Designing a minibinder for a bacterial addiction module toxin

A phenylalanine on a loop, close to a run of beta strands, is the landmark of this site on a bacterial addiction module toxin. The binder is a 77-residue miniprotein, and each candidate is compared with the baseline, the best design so far. The structures and binding effects may look convincing, but all are computed and none is measured.

Target sequence: MFEIHTTAKYKKQRKKLSQDDRDLLDSVIYTLASGESLEPKHRDHKLTGELKGFRECHIKPDLLLIYAKNQNALILTCVEVGSHSDLFKG

Starting binder: QMKIYEADLYMFKFIKDGVIFRIIIHFVPAKGKAYVTYNNDKVEGSVVFDAKSKSDIPEVLKKAKKIHLEAYYKYVQ

Candidate 1 changes the binder's Glu6 to Trp, replacing a first-strand residue that forms a salt bridge with target Lys11. In the prediction, this appears to compromise binding severely. No reliable bound arrangement emerges, perhaps because the bulky, neutral ring cannot replace the charge pair.

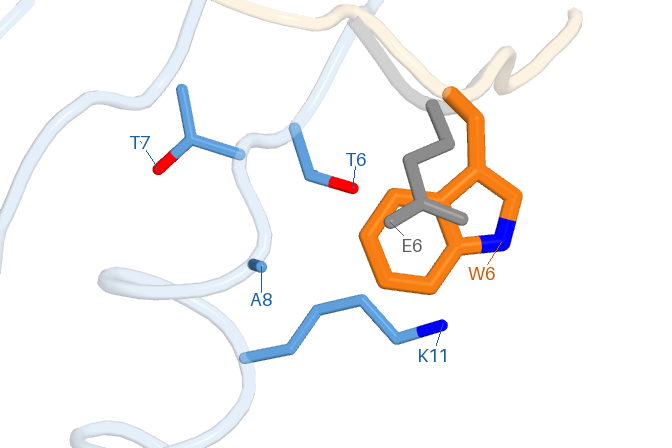
Glu6 to Trp, with the old side chain gray, the new one orange, and target Thr6, Thr7, Ala8 and Lys11 blue. Throughout, dashed lines are the polar contacts of just the one model drawn; the discussion ignores those that don't recur across predictions.

Candidate 2 changes Ser46 to Phe on the fourth strand, where the serine hydrogen bonds to target Asn72. With this replacement, predicted affinity is roughly preserved, and the baseline stays. The ring rests against target Asn70 and Ala73, possibly offsetting the lost bond and some packing lost elsewhere.

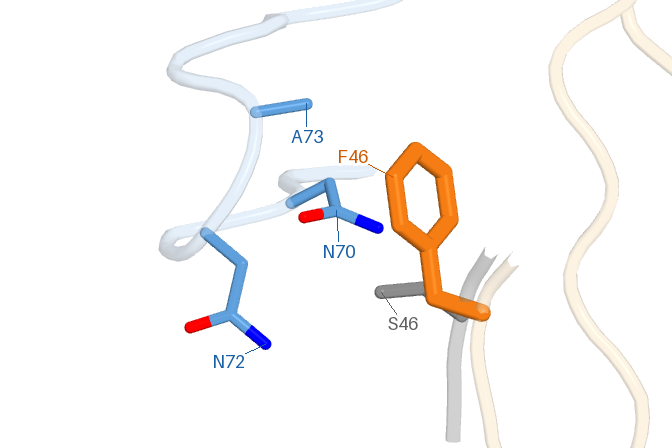
Ser46 to Phe beside target Asn70, Asn72 and Ala73.

Candidate 3 combines Lys3 to Arg, Leu9 to Lys and Ser46 to Thr. The originals respectively graze target Glu3 and Ile4, lean on Phe54 and bond to Asn72. The computed change in binding is a large decrease. The binder's placement becomes uncertain, and a charge beside the target's nonpolar Phe54 is one suspect.

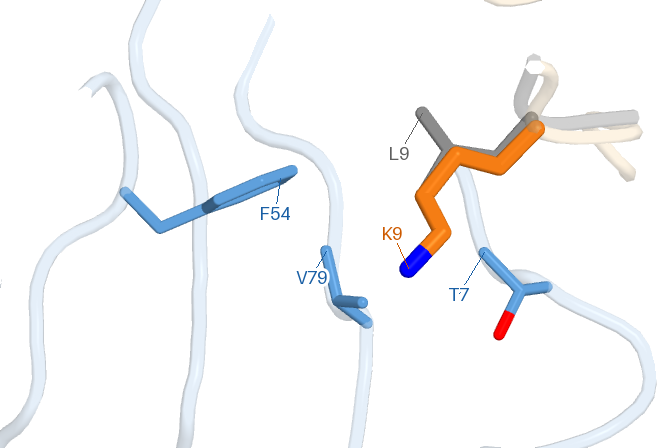
Leu9 to Lys near target Thr7, Phe54 and Val79.

Candidate 4 changes Glu6 to Gln, Ile24 to Leu and Asn39 to Met. The glutamate pairs with target Lys11, the isoleucine covers target Gly53 and Phe54, and the asparagine meets target Lys52. When it comes to this trio, modelled binding gets worse. There is no dependable structure to show why.

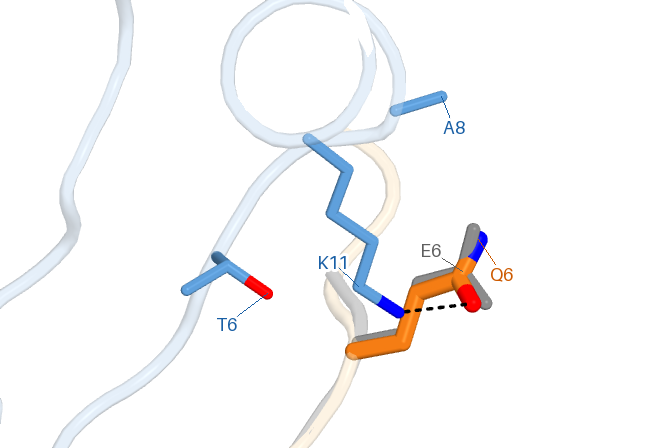
Glu6 to Gln near target Thr6, Ala8 and Lys11.

Candidate 5 changes Ala7 to Val on the first strand, where the alanine makes a backbone hydrogen bond with target Thr6. Provided valine is present, the binder's hold is expected to tighten greatly, and this becomes the baseline. The bond remains, the branched side chain touches target His5, Thr6 and Thr7, and binder Leu9 gains contact with that same Thr7. Valine suits beta strands and probably fills spare room here.

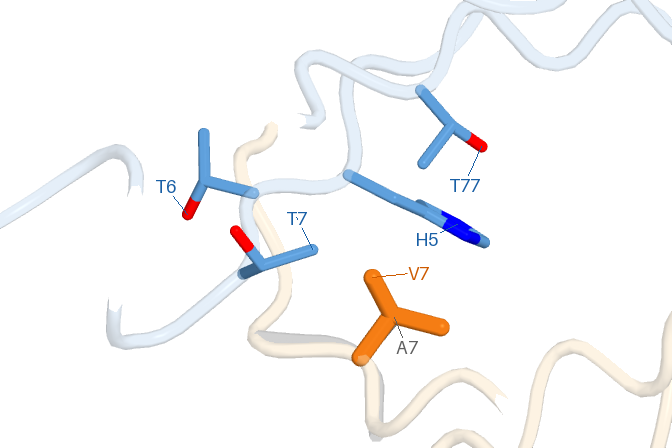
Ala7 to Val with target His5, Thr6, Thr7 and Thr77.

Candidate 6 changes Tyr5 to His. The tyrosine lies against target Glu3 and His5, while its backbone pairs with target Ile4 and Thr6. The replacement appears to weaken predicted binding sharply. The backbone bonds survive, but the Glu3 contact goes and binder Tyr35 leaves target His5, suggesting that the smaller, polar ring covers this patch poorly.

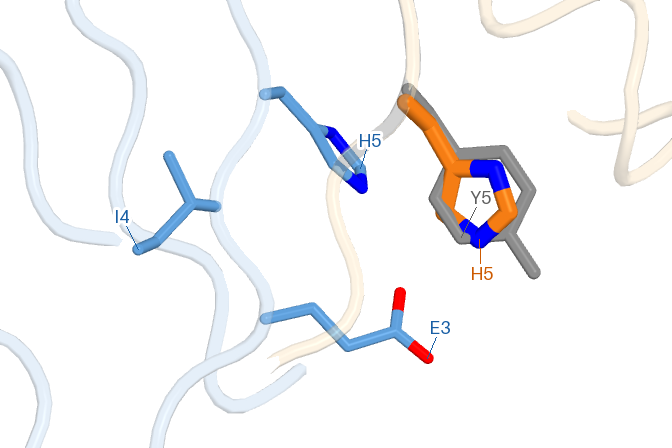
Tyr5 to His beside target Glu3, Ile4 and His5.

Candidate 7 changes Leu9 to Thr, at a first-strand position nestled among target Thr7, Phe54 and Val79. Where this replacement is made, computed affinity falls steeply. Threonine only brushes the first two, and binder His26 loses its hydrogen bond to target Thr77. The patch probably needs a longer nonpolar side chain.

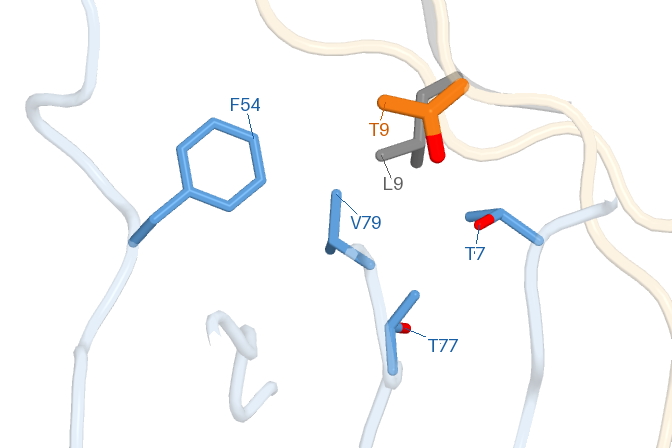
Leu9 to Thr with target Thr7, Phe54, Thr77 and Val79.

Candidate 8 combines Val7 to Arg, Lys13 to Tyr and Asn39 to His. The originals respectively contact target His5 through Thr7, pair with Glu50 and touch Lys52. The predicted effect on binding is a large loss. No convincing complex forms, and either crowding at the paired strands or the missing salt bridge could contribute.

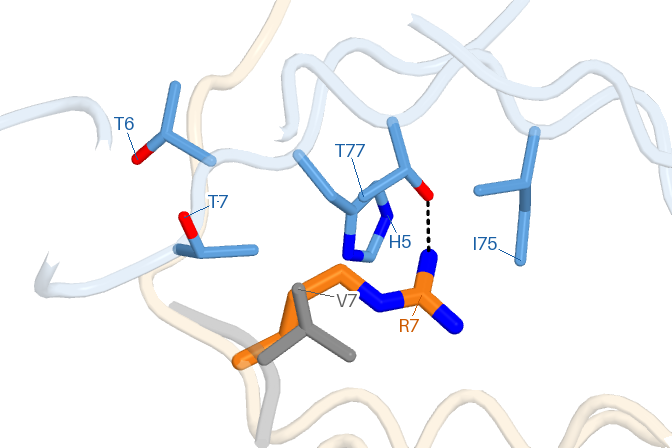
Val7 to Arg near target His5, Thr6, Thr7, Ile75 and Thr77.

Candidate 9 changes only Val7 to Tyr, again opposite target His5, Thr6 and Thr7. Now modelled binding gets much worse. The binder cannot be placed reliably, plausibly because a space that accommodates valine is too tight for an aromatic ring.

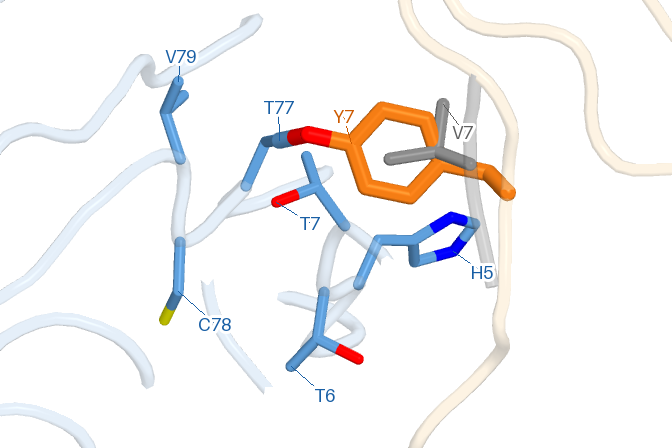
Val7 to Tyr near target His5 through Thr7 and Thr77 through Val79.

Candidate 10 changes Met2 to Asn, Tyr5 to Glu and Leu9 to Pro. The methionine touches target Ile4, Tyr30 and Ala33, the tyrosine target Glu3 and His5, and the leucine the target's Phe54 patch. With these present, the hold is expected to loosen drastically. No trustworthy pose results. Proline may break the strand, and glutamate may repel target Glu3.

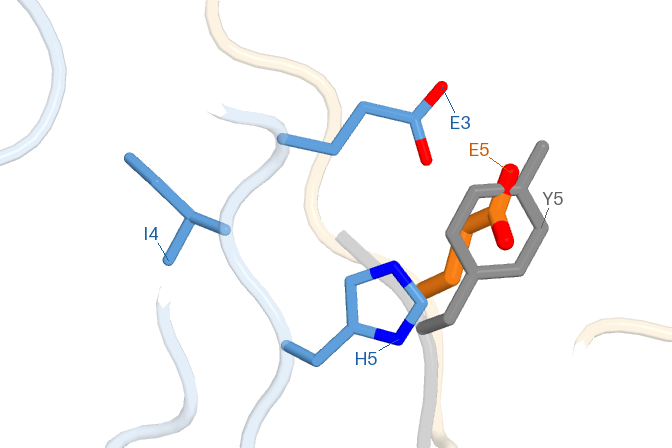
Tyr5 to Glu beside target Glu3, Ile4 and His5.

Candidate 11 combines Glu6 to Ser, Val7 to Glu and Leu9 to Met, at positions facing the target's Lys11, Thr6 and Phe54 respectively. By the calculation, binding appears to suffer badly. The binder shifts: serine bonds to the backbone of target Lys9, glutamate pairs with target Lys12, and binder Met2 loses its packing. The new methionine keeps leucine's partners, so the shift may be the greater cost.

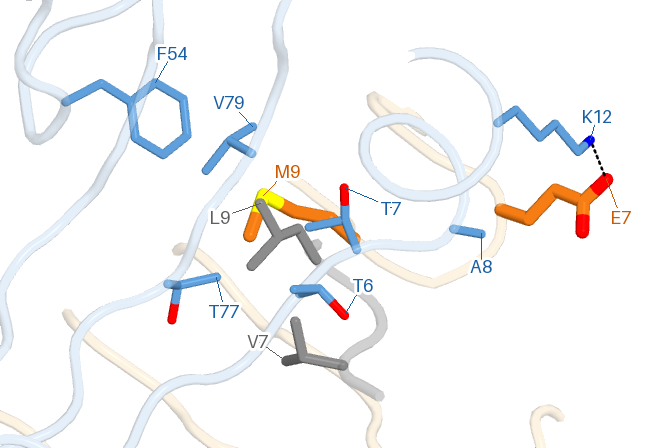
Leu9 to Met and Val7 to Glu with target Thr7, Ala8, Lys12, Phe54 and Val79.

Candidate 12 changes the binder's Ile4 to Phe, where it rests on the target's own Ile4. With this replacement, predicted affinity slips. The ring keeps the same partner, so the contacts do not explain the loss.

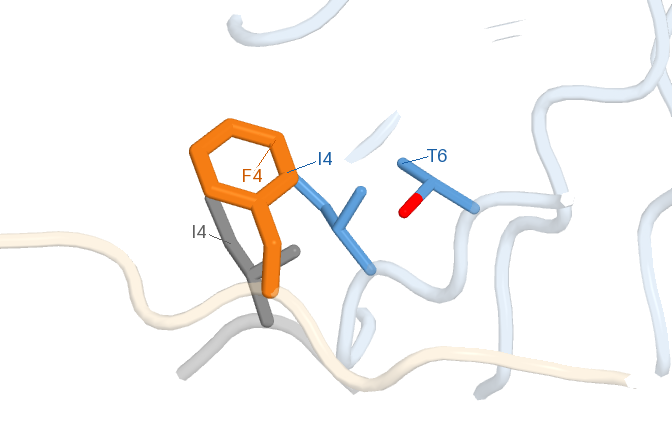
Ile4 to Phe beside target Ile4 and Thr6.

Candidate 13 changes Met2 to Ile, His26 to Phe and Asn40 to Thr. The methionine touches target Ile4, Tyr30 and Ala33, the second-strand histidine bonds to target Thr77, and the loop asparagine grazes target Lys52. The computed change in binding is an increase, and all three enter the baseline. Isoleucine keeps target Ile4 and Tyr30, threonine stays peripheral, and phenylalanine lies against target Ala68 and Thr77. That nonpolar packing may outweigh the lost hydrogen bond, though no replacement is tested alone.

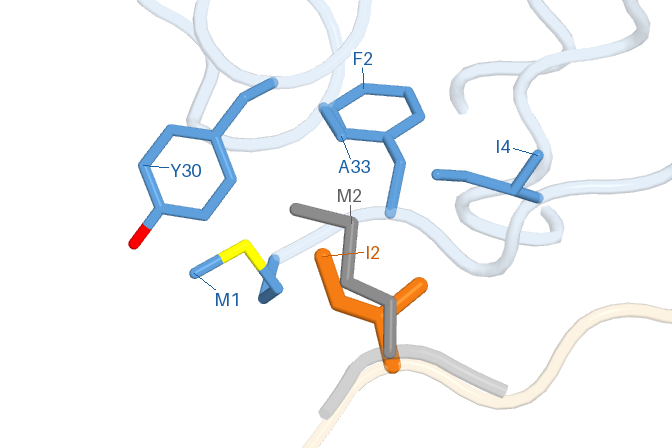
Met2 to Ile with target Met1, Phe2, Ile4, Tyr30 and Ala33.

Candidate 14 combines Glu6 to Lys, Arg22 to Met and Phe26 to Asn. The glutamate pairs with target Lys11, the arginine engages target Gly49, Glu50 and Lys52, and the ring covers target Ala68 and Thr77. For this set, predicted binding gets worse. Lysine merely touches target Lys11, and methionine hardly reaches target Lys52. Asparagine bonds to target His5 and Thr77, apparently too little to repay two lost salt bridges and the ring's packing.

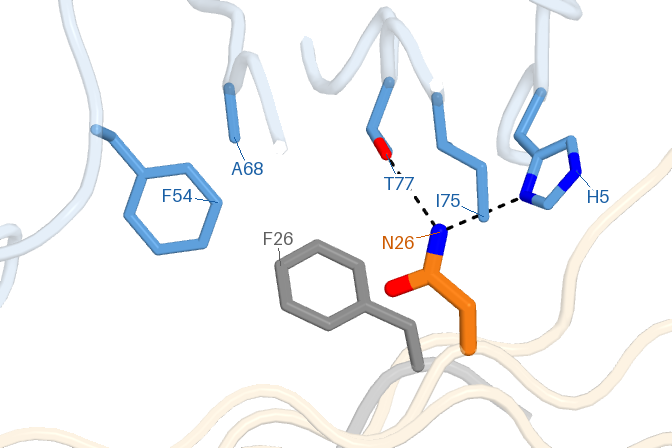
Phe26 to Asn with target His5, Phe54, Ala68, Ile75 and Thr77.

Candidate 15 changes Met11 to Leu, Ser46 to Thr and Lys65 to Ile. The first touches target Phe54, the second bonds to target Asn72, and the third, on the helix, has no lasting target contact. With all three present, the hold is expected to stay about level, and none is kept. Both interactions persist, as seems reasonable for such similar side chains.

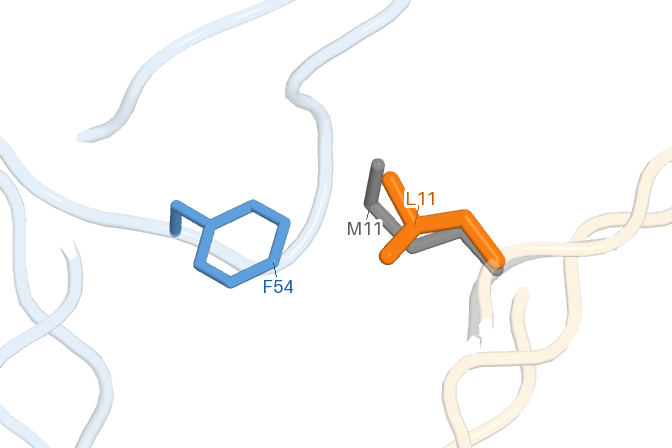
Met11 to Leu beside target Phe54.

Candidate 16 combines Tyr5 to Val, Asp41 to Thr and Ser46 to Ala. The originals respectively cover target Glu3 and His5, skim Lys52 and bond to Asn72. In the prediction, the set appears to compromise binding. Valine keeps tyrosine's partners and threonine remains marginal, while alanine loses the hydrogen bond. That loss or valine's smaller surface may be responsible.

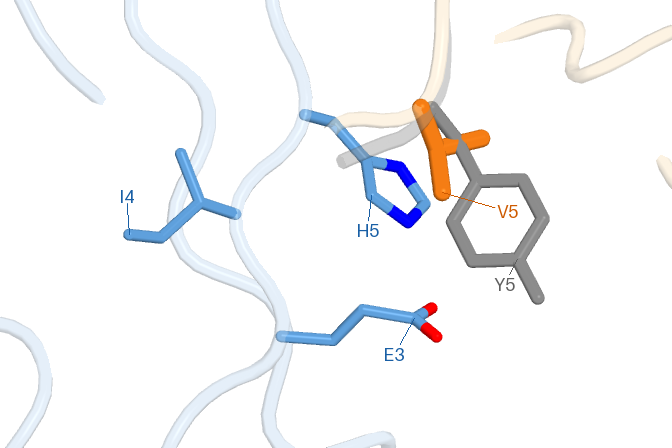
Tyr5 to Val beside target Glu3, Ile4 and His5.

Candidate 17 changes Ile4 to Ala, Val7 to Ala and Lys31 to Arg. The originals respectively touch target Ile4, contact His5 through Thr7 and pair with Glu3. Where these are made, computed affinity is about preserved, and the baseline stays. Arginine keeps the salt bridge, while valine's packing disappears. New contacts may compensate, as binder Ala4 adds target His5 and binder Ile2 reaches target Asp26 and Ile29.

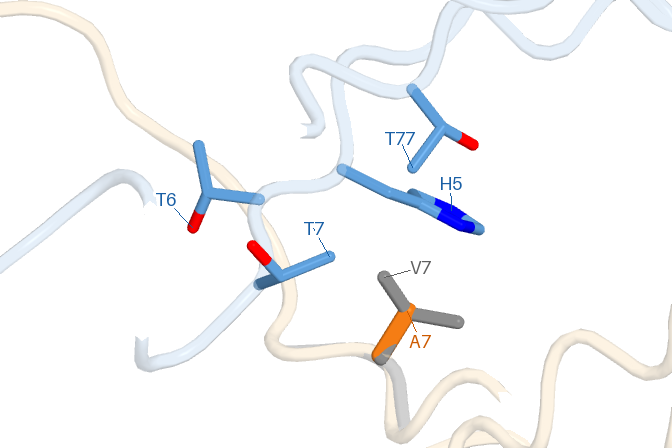
Val7 to Ala with target His5, Thr6, Thr7 and Thr77.

The best design is candidate 13, carrying Met2 to Ile, Ala7 to Val, His26 to Phe and Asn40 to Thr. Its interface is modelled with confidence, and it is predicted to bind far better than the start.

Final binder: QIKIYEVDLYMFKFIKDGVIFRIIIFFVPAKGKAYVTYNTDKVEGSVVFDAKSKSDIPEVLKKAKKIHLEAYYKYVQ

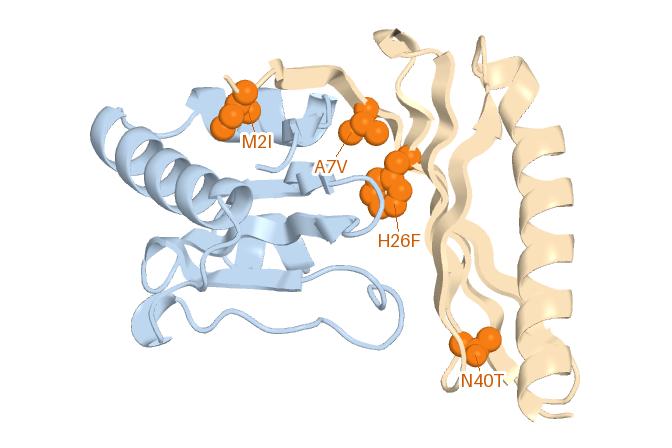
The final complex, with the target pale blue, the binder pale orange and the side chains that differ from the start as orange spheres.

The predictions favor a binder whose first strand pairs with the backbone of target Ile4 and Thr6. Along that strand they favor tyrosine at position 5, a compact residue at 7 and a long nonpolar one such as leucine at 9. Valine is the strongest single choice at 7, although alanine keeps pace alongside other replacements. Binder Leu9, Met11 and Ile24 surround target Phe54, while Ile2 and Phe26, favored as part of a group, supply further nonpolar packing.

Around this core, the preferred designs keep binder Glu6 paired with target Lys11, Lys13 and Arg22 with target Glu50, and a positive residue at 31 with target Glu3. Binder position 46 tolerates threonine or phenylalanine. The predictions argue against aromatic bulk at 4 or 7, histidine at 5 and threonine at 9. Less directly, they also disfavor charges at 5, 7 or 9 and proline in the pairing strand.